Fitting a minibinder to the strands of a NIPSNAP domain

How does a small protein grip a surface where oily and charged side chains lie side by side? Covering a hydrophobic patch releases water, but covering a charge or a backbone amide is costly unless the binder supplies a partner for it. That is the problem posed by this site, built mostly of β-strands, on a NIPSNAP domain-containing protein from Paenibacillaceae.

The target, which may be one domain of the full protein, is: MKGRGAMFKCFVEYRIASEHCSAYTQWMKARLVDNPHVHLYEGTEQPGLYVEVWEAATEGAAEQMKKERCDERSAWHEMTCWVPGGPSKVHAWIFRAV

The starting minibinder, 82 residues long, is: MTIEEIIKLVLNKIDLPNYEFKEVFSKSEDDISAVLLRLYDDDETYYLYLFIRREDGNITVYVLAEKVDGDELELYAYEFEQ

The predicted pose of the binder on its target:
């Protein structure tokens, strides 16, 4: 019986303006080094569209990840200056693996 | 365009002609809806996570596909006009 990964995933979705993608990529690469539980995907037909996948073992952990990822006071907030429409256009969703 | 109609369009673009699917759940927040589907193909089961973004006359659907054993995630983006 093969196990799945974490029981909960937090997905974070946003666009990065094309003129900021180089700065974003450099910034995000550095953050991913320190956050191995975060996986980054870019849209295959829409460059500049990104989805982060955060893996959590519990619903509480996933809720905390979502709260922290979207908190105006967190270091993650810095990237919202590259998002067209600002921080309100960074969306996060929690899914339970079934 | 309804969530059900969007799901049908996405599944039509996927080159998996003999798959059956089942909607597990959907949830909407602001201008984005999230939908989880299970697809069945022979001995394989996949999760499809659909994120449906509505922006000024456009609907963009982001699809992440994951095998049940969790080894692979692929991101596709499809854009439809509303």
């Amino acid at each position: 019986m093969k196990g799945r990964g974490a029981m909960f995933k937090c997905f974070v979705e946003y666009r990065i303006a094309s003129e900021h993608c180089s700065a974003y990529t450099q910034w995000m690469k550095a953050r991913l080094v320190d956050n191995p539980h975060v996986h980054l995907y870019e849209g295959t037909e829409q460059p500049g569209l990104y989805v982060e996948v955060w893996e959590a073992a519990t619903e509480g952990a996933a809720e905390q990840m979502k709260k922290e990822r979207c908190d105006e006071r967190s270091a993650w907030h810095e990237m919202t200056c590259w998002v067209p429409g600002g921080p309100s256009k960074v969306h996060a969703w929690i899914f339970r693996a079934v | 365009m309804t969530i059900e109609e969007i799901i049908k369009l996405v599944l039509n673009k996927i080159d998996l002609p003999n798959y059956e699917f089942k909607e597990v759940f959907s949830k909407s927040e602001d201008d984005i809806s999230a939908v989880l589907l299970r697809l069945y193909d022979d001995d394989e089961t996949y999760y499809l996570y659909l994120f449906i973004r509505r922006e000024d006359g456009n609907i963009t659907v982001y699809v992440l596909a994951e095998k049940v054993d969790g080894d692979e995630l692929e991101l596709y983006a499809y854009e439809f006009e509303q």

Every structure and every change in binding here is computed, and none is measured. Each design is made from, and compared with, the best one so far, which we call the parent. The edited residues are always the binder's.

Design 1. We begin with Tyr49→Phe, which removes a hydroxyl from the binder's third strand. The starting design has no reliable position on the target, so we cannot say what the tyrosine touches. The variant is predicted to be the weaker binder. It has no reliable position either, which leaves no contacts to explain the loss, and we keep the parent.

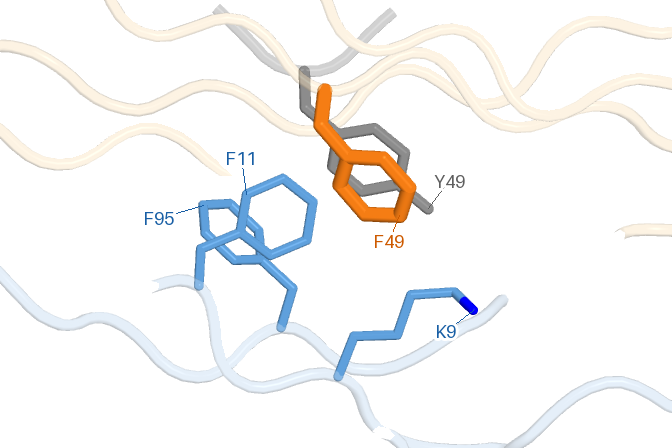
Tyr49→Phe, with the old side chain in gray, the new one in orange, and the target's Lys9, Phe11 and Phe95 in blue. The close-ups each come from a single predicted structure, whose polar contacts are dashed; the text counts only contacts that most of the models share.

Design 2. Glu66→Ala takes a negative charge off the fourth strand, again with no known contacts to go on. The variant is predicted to lose affinity. Its placement stays uncertain, so the structure offers no reason, and Glu66 remains.

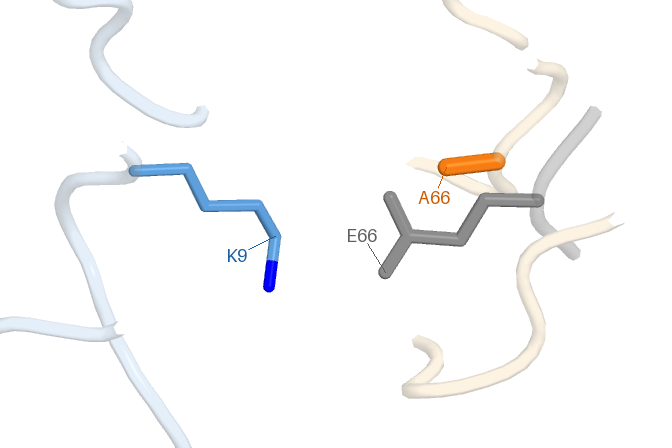
Glu66→Ala, shown with the target's Lys9.

Design 3. Now two edits come together, Lys27→Gln in the first strand and Leu73→Phe in the fifth, where neither old residue has a trustworthy contact. Relative to the parent, the pair is predicted to favor complex formation strongly. A well-defined complex appears. Gln27 lies against the target's Trp93 and Phe95 and hydrogen-bonds to its Ile94 backbone, while Phe73 meets its Tyr41. A neutral amide and an aromatic ring plausibly anchor opposite sides of the binder's sheet, though we cannot divide the credit. Both edits carry forward.

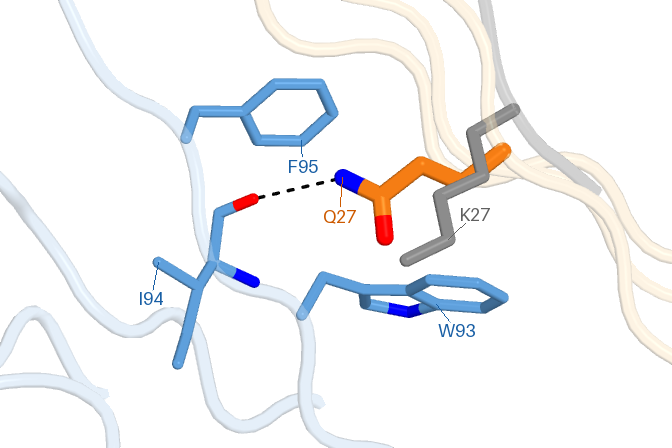
Lys27→Gln, shown with the target's Trp93, Ile94 and Phe95.

Design 4. Leu64→Phe enlarges a fourth-strand residue that rests on the target's Phe11 and Tyr41. Carrying it, the binder is expected to be much weaker than the parent. The ring keeps the target's Tyr41 and reaches its Val51, but leaves its Phe11, and the whole binder shifts. Gln27 loses its backbone hydrogen bond, and the binder's Phe51 parts from the target's Glu13 and Val51. New contacts form elsewhere, including a salt bridge from Glu55 to the target's Arg15, yet the ring seems too bulky for the parent's fit. We keep leucine.

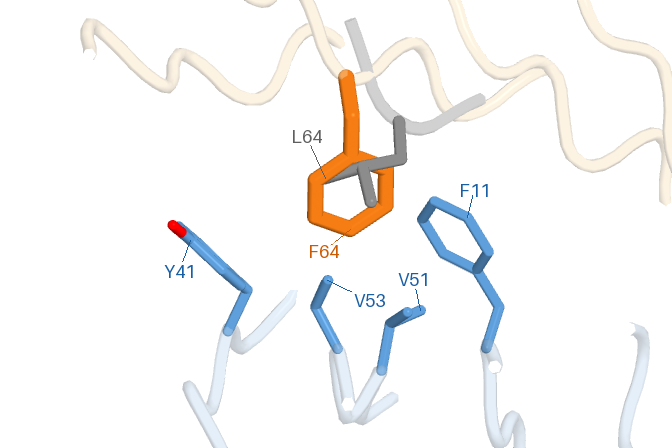
Leu64→Phe, shown with the target's Phe11, Tyr41, Val51 and Val53.

Design 5. Gln27→Val replaces the residue that touches the target's Trp93 and Phe95 and bonds to its Ile94 backbone. When this edit enters the parent, predicted binding is greatly weakened. The complex is no longer well defined. Valine is shorter and its side chain cannot hydrogen-bond, so glutamine's reach and amide probably matter even among aromatic neighbors. Gln27 stays.

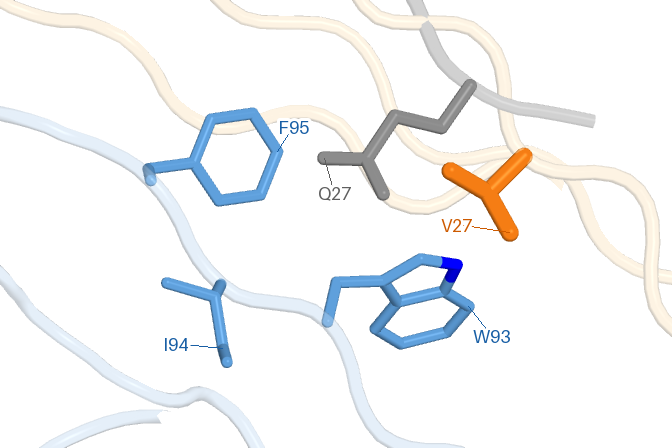
Gln27→Val, shown with the target's Trp93, Ile94 and Phe95.

Design 6. Tyr49→Val is built from a parent whose tyrosine lies against the target's Phe11 and Phe95. It is predicted to be by far the weaker binder, and it finds no settled position. Valine is probably too small to span both rings. Phenylalanine also fell short here, although in the poorly placed starting design, so the hydroxyl may count as well. We keep tyrosine.

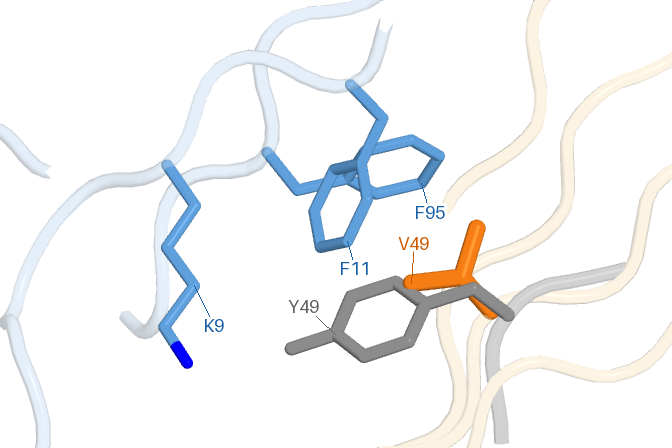
Tyr49→Val, shown with the target's Lys9, Phe11 and Phe95.

Design 7. Next come Gln27→Ser and Glu29→Arg, both in the first strand. The glutamine contacts the target's Trp93, Ile94 and Phe95, while the glutamate only grazes that tryptophan. The variant is predicted to lose a great deal of affinity, and its docking becomes uncertain. Serine may be too short to reach the target's backbone, but the charge reversal could also be responsible. Neither edit is kept.

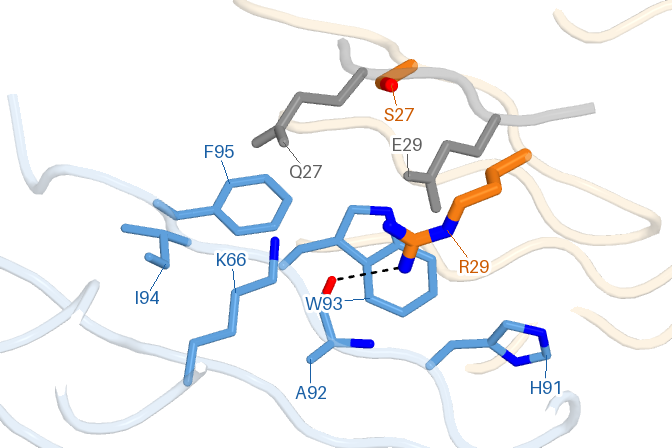
Gln27→Ser and Glu29→Arg, shown with target residues including His91, Trp93, Ile94 and Phe95.

Design 8. Tyr49→Asp and Tyr62→Arg exchange two rings for charges. Tyr49 covers the target's Phe11 and Phe95, and Tyr62 leans on its Leu49 and Arg15, hydrogen-bonding to the latter. In the prediction, the pair strongly disfavors complex formation. No dependable arrangement emerges. Aspartate would face hydrophobic rings and the new arginine would approach a like charge, so either could do the damage. The parent stands.

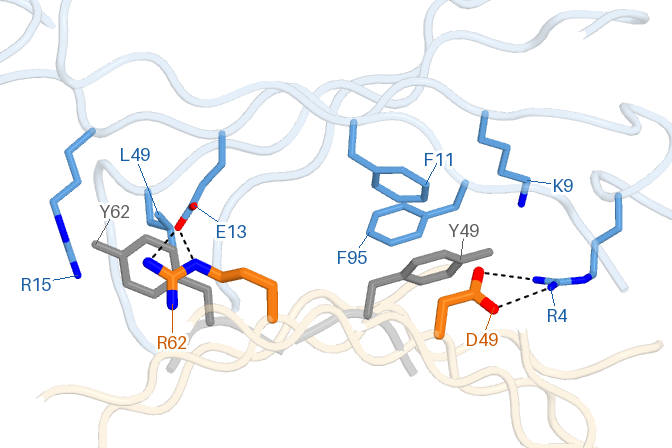
Tyr49→Asp and Tyr62→Arg, shown with target residues including Phe11, Arg15, Leu49 and Phe95.

Design 9. Phe51→Val and Arg53→Ala shorten two third-strand side chains. The phenylalanine sits among the target's Phe11, Glu13, Val51 and Trp93, and the arginine forms a salt bridge with that same glutamate. With both edits, the binder is expected to be far weaker than the parent. It no longer docks in a defined way. Lost hydrophobic packing and a lost charge partner are both plausible causes, and we keep both original residues.

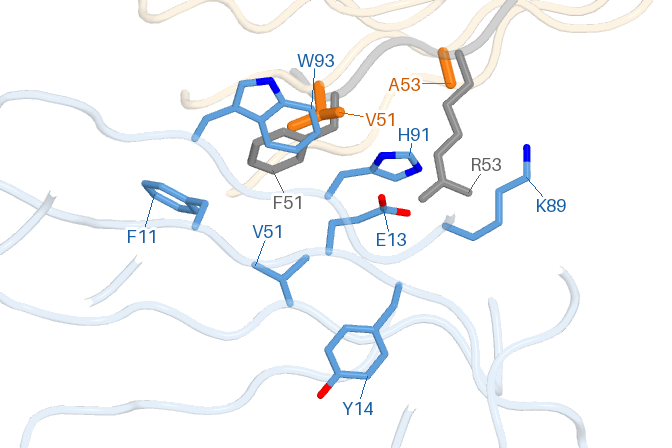
Phe51→Val and Arg53→Ala, shown with target residues including Phe11, Glu13, Val51 and Trp93.

Design 10. Glu74→Thr changes a fifth-strand residue that just brushes the target's Thr44. Once it is introduced, modelled binding is weakened. The threonine brushes the same residue just as lightly, so the contacts do not account for the difference. Glu74 remains.

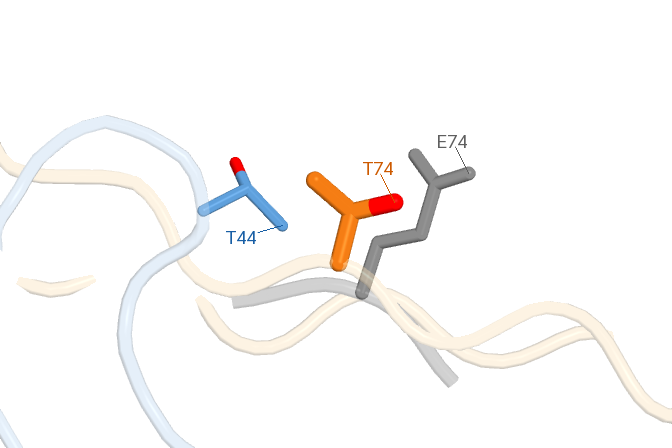
Glu74→Thr, shown with the target's Thr44.

Design 11. Tyr49→Ile and Phe51→Met replace two rings with nonaromatic, hydrophobic side chains. Both rings touch the target's Phe11; the first also meets its Phe95, and the second its Glu13, Val51 and Trp93. This variant is computed to be much the weaker binder, with no reliable placement. Hydrophobicity alone seems insufficient, and shape probably matters at one or both positions. We drop the pair.

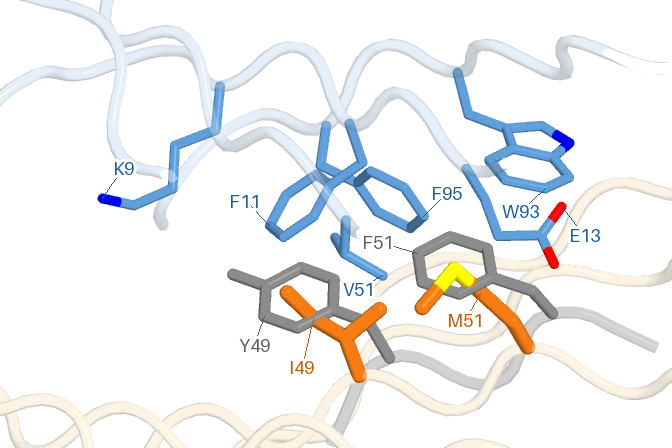
Tyr49→Ile and Phe51→Met, shown with target residues including Phe11, Val51, Trp93 and Phe95.

Design 12. Gln27→Arg and Phe51→Trp enlarge the residue bonded to the target's Ile94 backbone and the ring seated by its Phe11, Val51 and Trp93. The variant suffers a large predicted loss of affinity. Its position on the target becomes unclear. Arginine restores a positive charge where the starting design has lysine, and tryptophan may crowd its neighbors, but we cannot separate the two effects. The parent is unchanged.

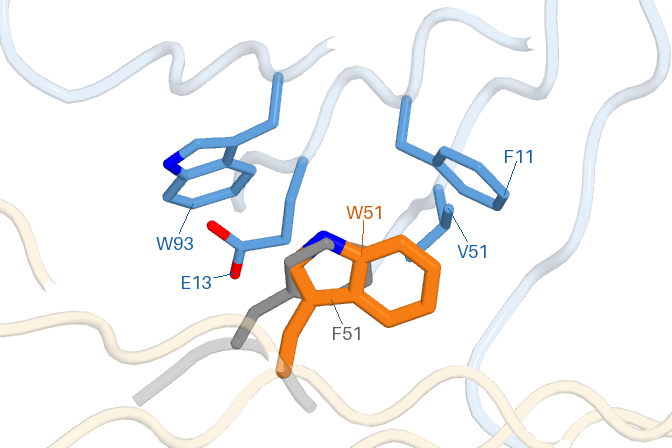
Phe51→Trp, shown with the target's Phe11, Glu13, Val51 and Trp93.

Design 13. Glu55→Gly removes the third-strand side chain that forms a salt bridge with the target's Lys89. Relative to the parent, it is predicted to disfavor complex formation sharply. The defined complex disappears. Glycine cannot pair with lysine, and its flexibility may also loosen the strand, so the salt bridge need not be the whole explanation. We keep glutamate.

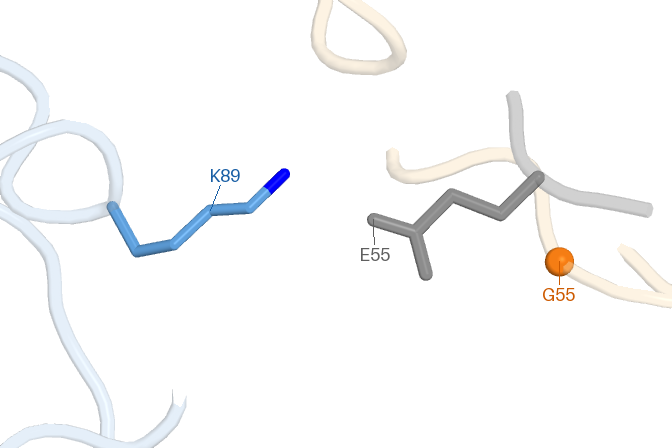
Glu55→Gly, shown with the target's Lys89.

Design 14. Tyr76→Glu and Ala77→Gly alter fifth-strand neighbors that rest on a target loop, at its Thr44 and Gln46 respectively. Carrying them, the binder is expected to be much weaker than the parent. It cannot be placed with any certainty. Glycine may destabilize the strand, or another negative charge may be unwelcome on an already acidic binder. Both edits are set aside.

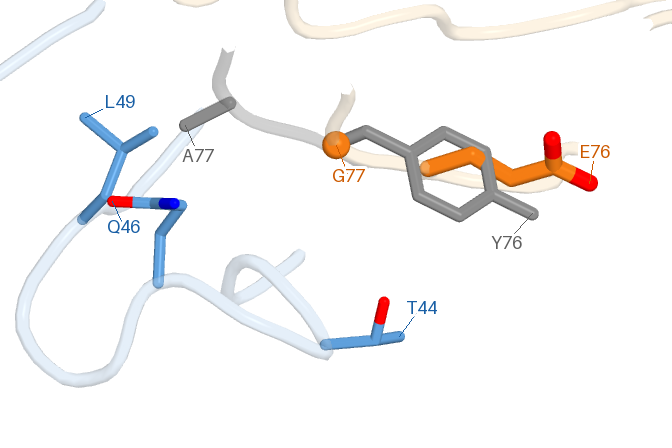
Tyr76→Glu and Ala77→Gly, shown with the target's Thr44, Gln46 and Leu49.

Design 15. Here the edits are Val35→Arg in the second strand and Asp69→Glu in a loop. The valine has only a glancing contact with the target's Phe95, as does the aspartate with its Lys2 and Arg4. With these edits, predicted binding is severely weakened, and no clear docking survives. Such faint contacts explain little; arginine might instead disturb the binder's own fold. We stay with the parent.

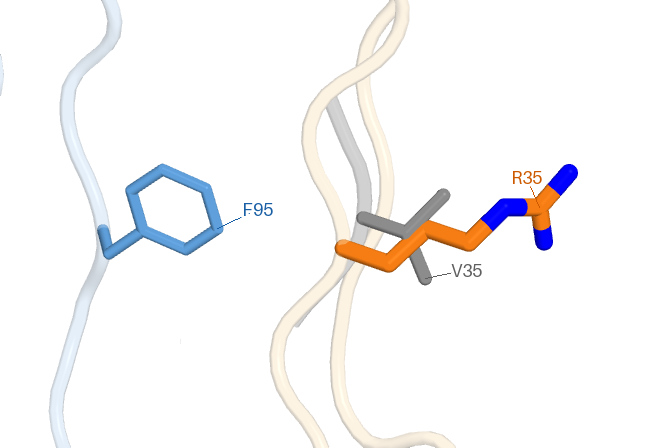
Val35→Arg, shown with the target's Phe95.

Design 16. Ala77→Leu puts a larger side chain where alanine touches the target's Gln46. The variant is predicted to be the weaker binder. Leucine keeps that contact, and the binder's Tyr47 and Leu64 pick up the target's Ala97 and Val51. However, Leu75 loses its backbone-to-backbone hydrogen bond with the target's Thr44, Glu55 loses its salt bridge, and Phe51 leaves the target's Glu13. The extra bulk may nudge the strand off the loop. Alanine stays.

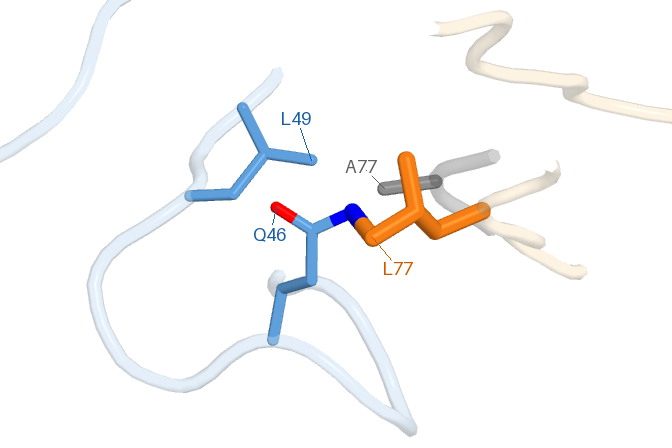
Ala77→Leu, shown with the target's Gln46 and Leu49.

Design 17. Tyr76→Lys replaces the ring on the target's Thr44 with a flexible, positively charged side chain. The variant is predicted to gain affinity. Lysine still rests on that threonine, and the changes appear elsewhere. Arg53 adds hydrogen bonds to the target's backbone at Glu13 and Lys89, and Tyr62 meets the same glutamate. Meanwhile, Glu66 loses a salt bridge to the target's Arg4, and Ala77 slips off its Gln46. Lysine may let the sheet settle differently or offset the binder's negative charge, though its own contact does not explain the gain. This becomes the parent.

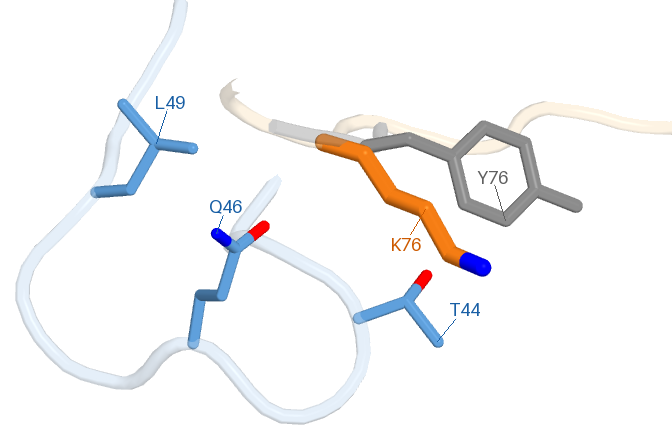
Tyr76→Lys, shown with the target's Thr44, Gln46 and Leu49.

Design 18. Tyr62→Trp enlarges a ring that now touches the target's Glu13 and Leu49 and hydrogen-bonds to its Arg15. The edit is predicted to disfavor complex formation heavily. Tryptophan keeps the first two contacts and adds the target's Val51, while Tyr47 reaches its Ala97. But the bond to the target's Arg15 goes, as do Arg53's new backbone bonds and Phe51's contact with the target's Glu13. Tyrosine's size and hydroxyl probably suit this polar corner better, and we keep it.

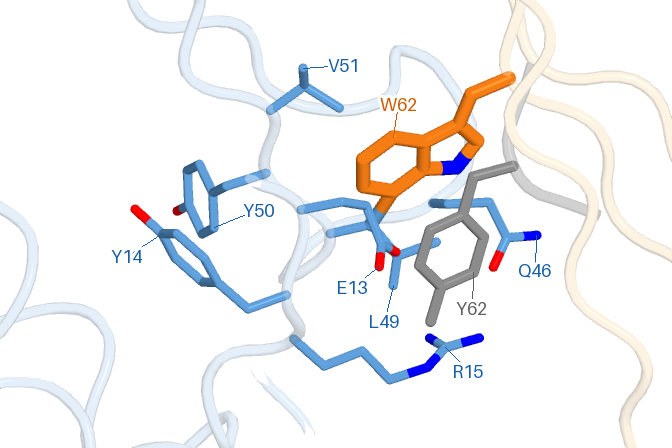
Tyr62→Trp, shown with target residues including Glu13, Arg15, Leu49 and Val51.

Design 19. Phe25→Gln changes a first-strand ring that only skims the target's Phe95 and Val98. Carrying it, the binder is expected to be stronger than the parent. Glutamine lies against the target's Phe95 and Arg96 and hydrogen-bonds to the arginine's backbone. Elsewhere, Arg53 touches and bonds to the target's His91, and Tyr62 reaches its Tyr14. As at position 27, an amide seems well suited to the exposed backbone of this target strand. The edit is kept.

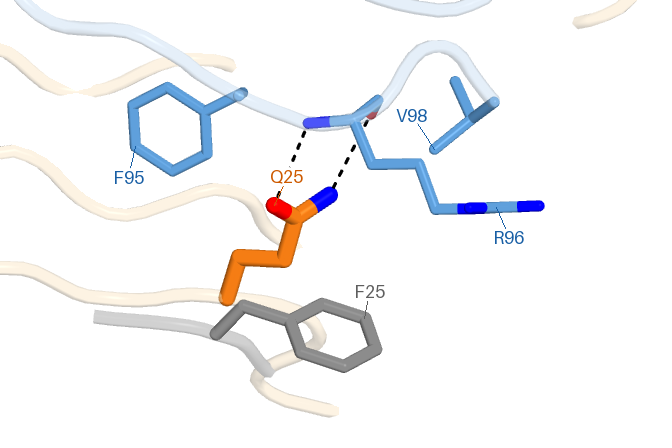
Phe25→Gln, shown with the target's Phe95, Arg96 and Val98.

Design 19 is the best overall. It carries Phe25→Gln, Lys27→Gln, Leu73→Phe and Tyr76→Lys, forms a well-defined modelled interface, and is predicted to bind far better than the starting design.

Its sequence is: MTIEEIIKLVLNKIDLPNYEFKEVQSQSEDDISAVLLRLYDDDETYYLYLFIRREDGNITVYVLAEKVDGDEFELKAYEFEQ

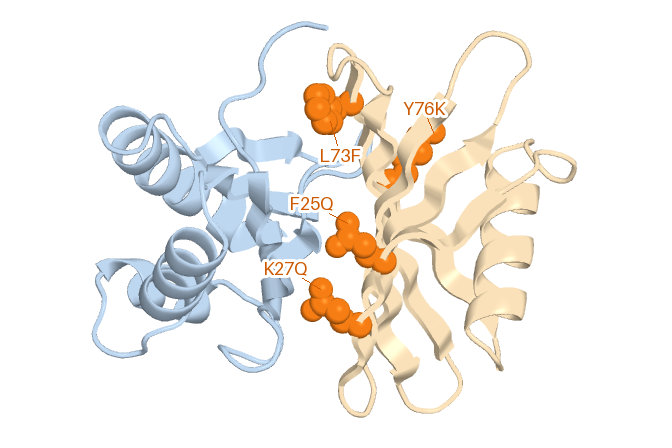
The final complex, with the target in pale blue, the binder in pale orange, and side chains that differ from the start as orange spheres.

So what does this target want? In the middle, the predictions favor closely fitted hydrophobic side chains: the binder's Tyr49, Phe51 and Leu64 around the target's Phe11, with Phe73 on its Tyr41. Ile32, Ala34 and Leu36 help cover the target's Trp93 and Phe95, although these binder positions are untested.

Along one side, the predictions favor glutamines at binder positions 25 and 27, which reach the target's backbone at Arg96 and Ile94. Along the other, Leu75, also untested, nestles among the target's Tyr41, Leu49 and Val51 and bonds backbone to backbone with its Thr44, followed by lysine at 76 and a small alanine at 77. The target's charges find partners too: its Glu13 pairs with the binder's Arg53, its Lys89 with Glu55, and its Lys9 with Glu66, while the binder's Tyr62 lies beside that target glutamate.

The predictions argue against extra bulk at binder positions 62, 64 and 77, valine at 27 or 49, glycine at 55, and threonine at 74. More tentatively, because the edits come in pairs, they argue against replacing Phe51 or Arg53. They favor side chains that fit the hydrophobic center while leaving the hydrogen bonds and salt bridges around it intact.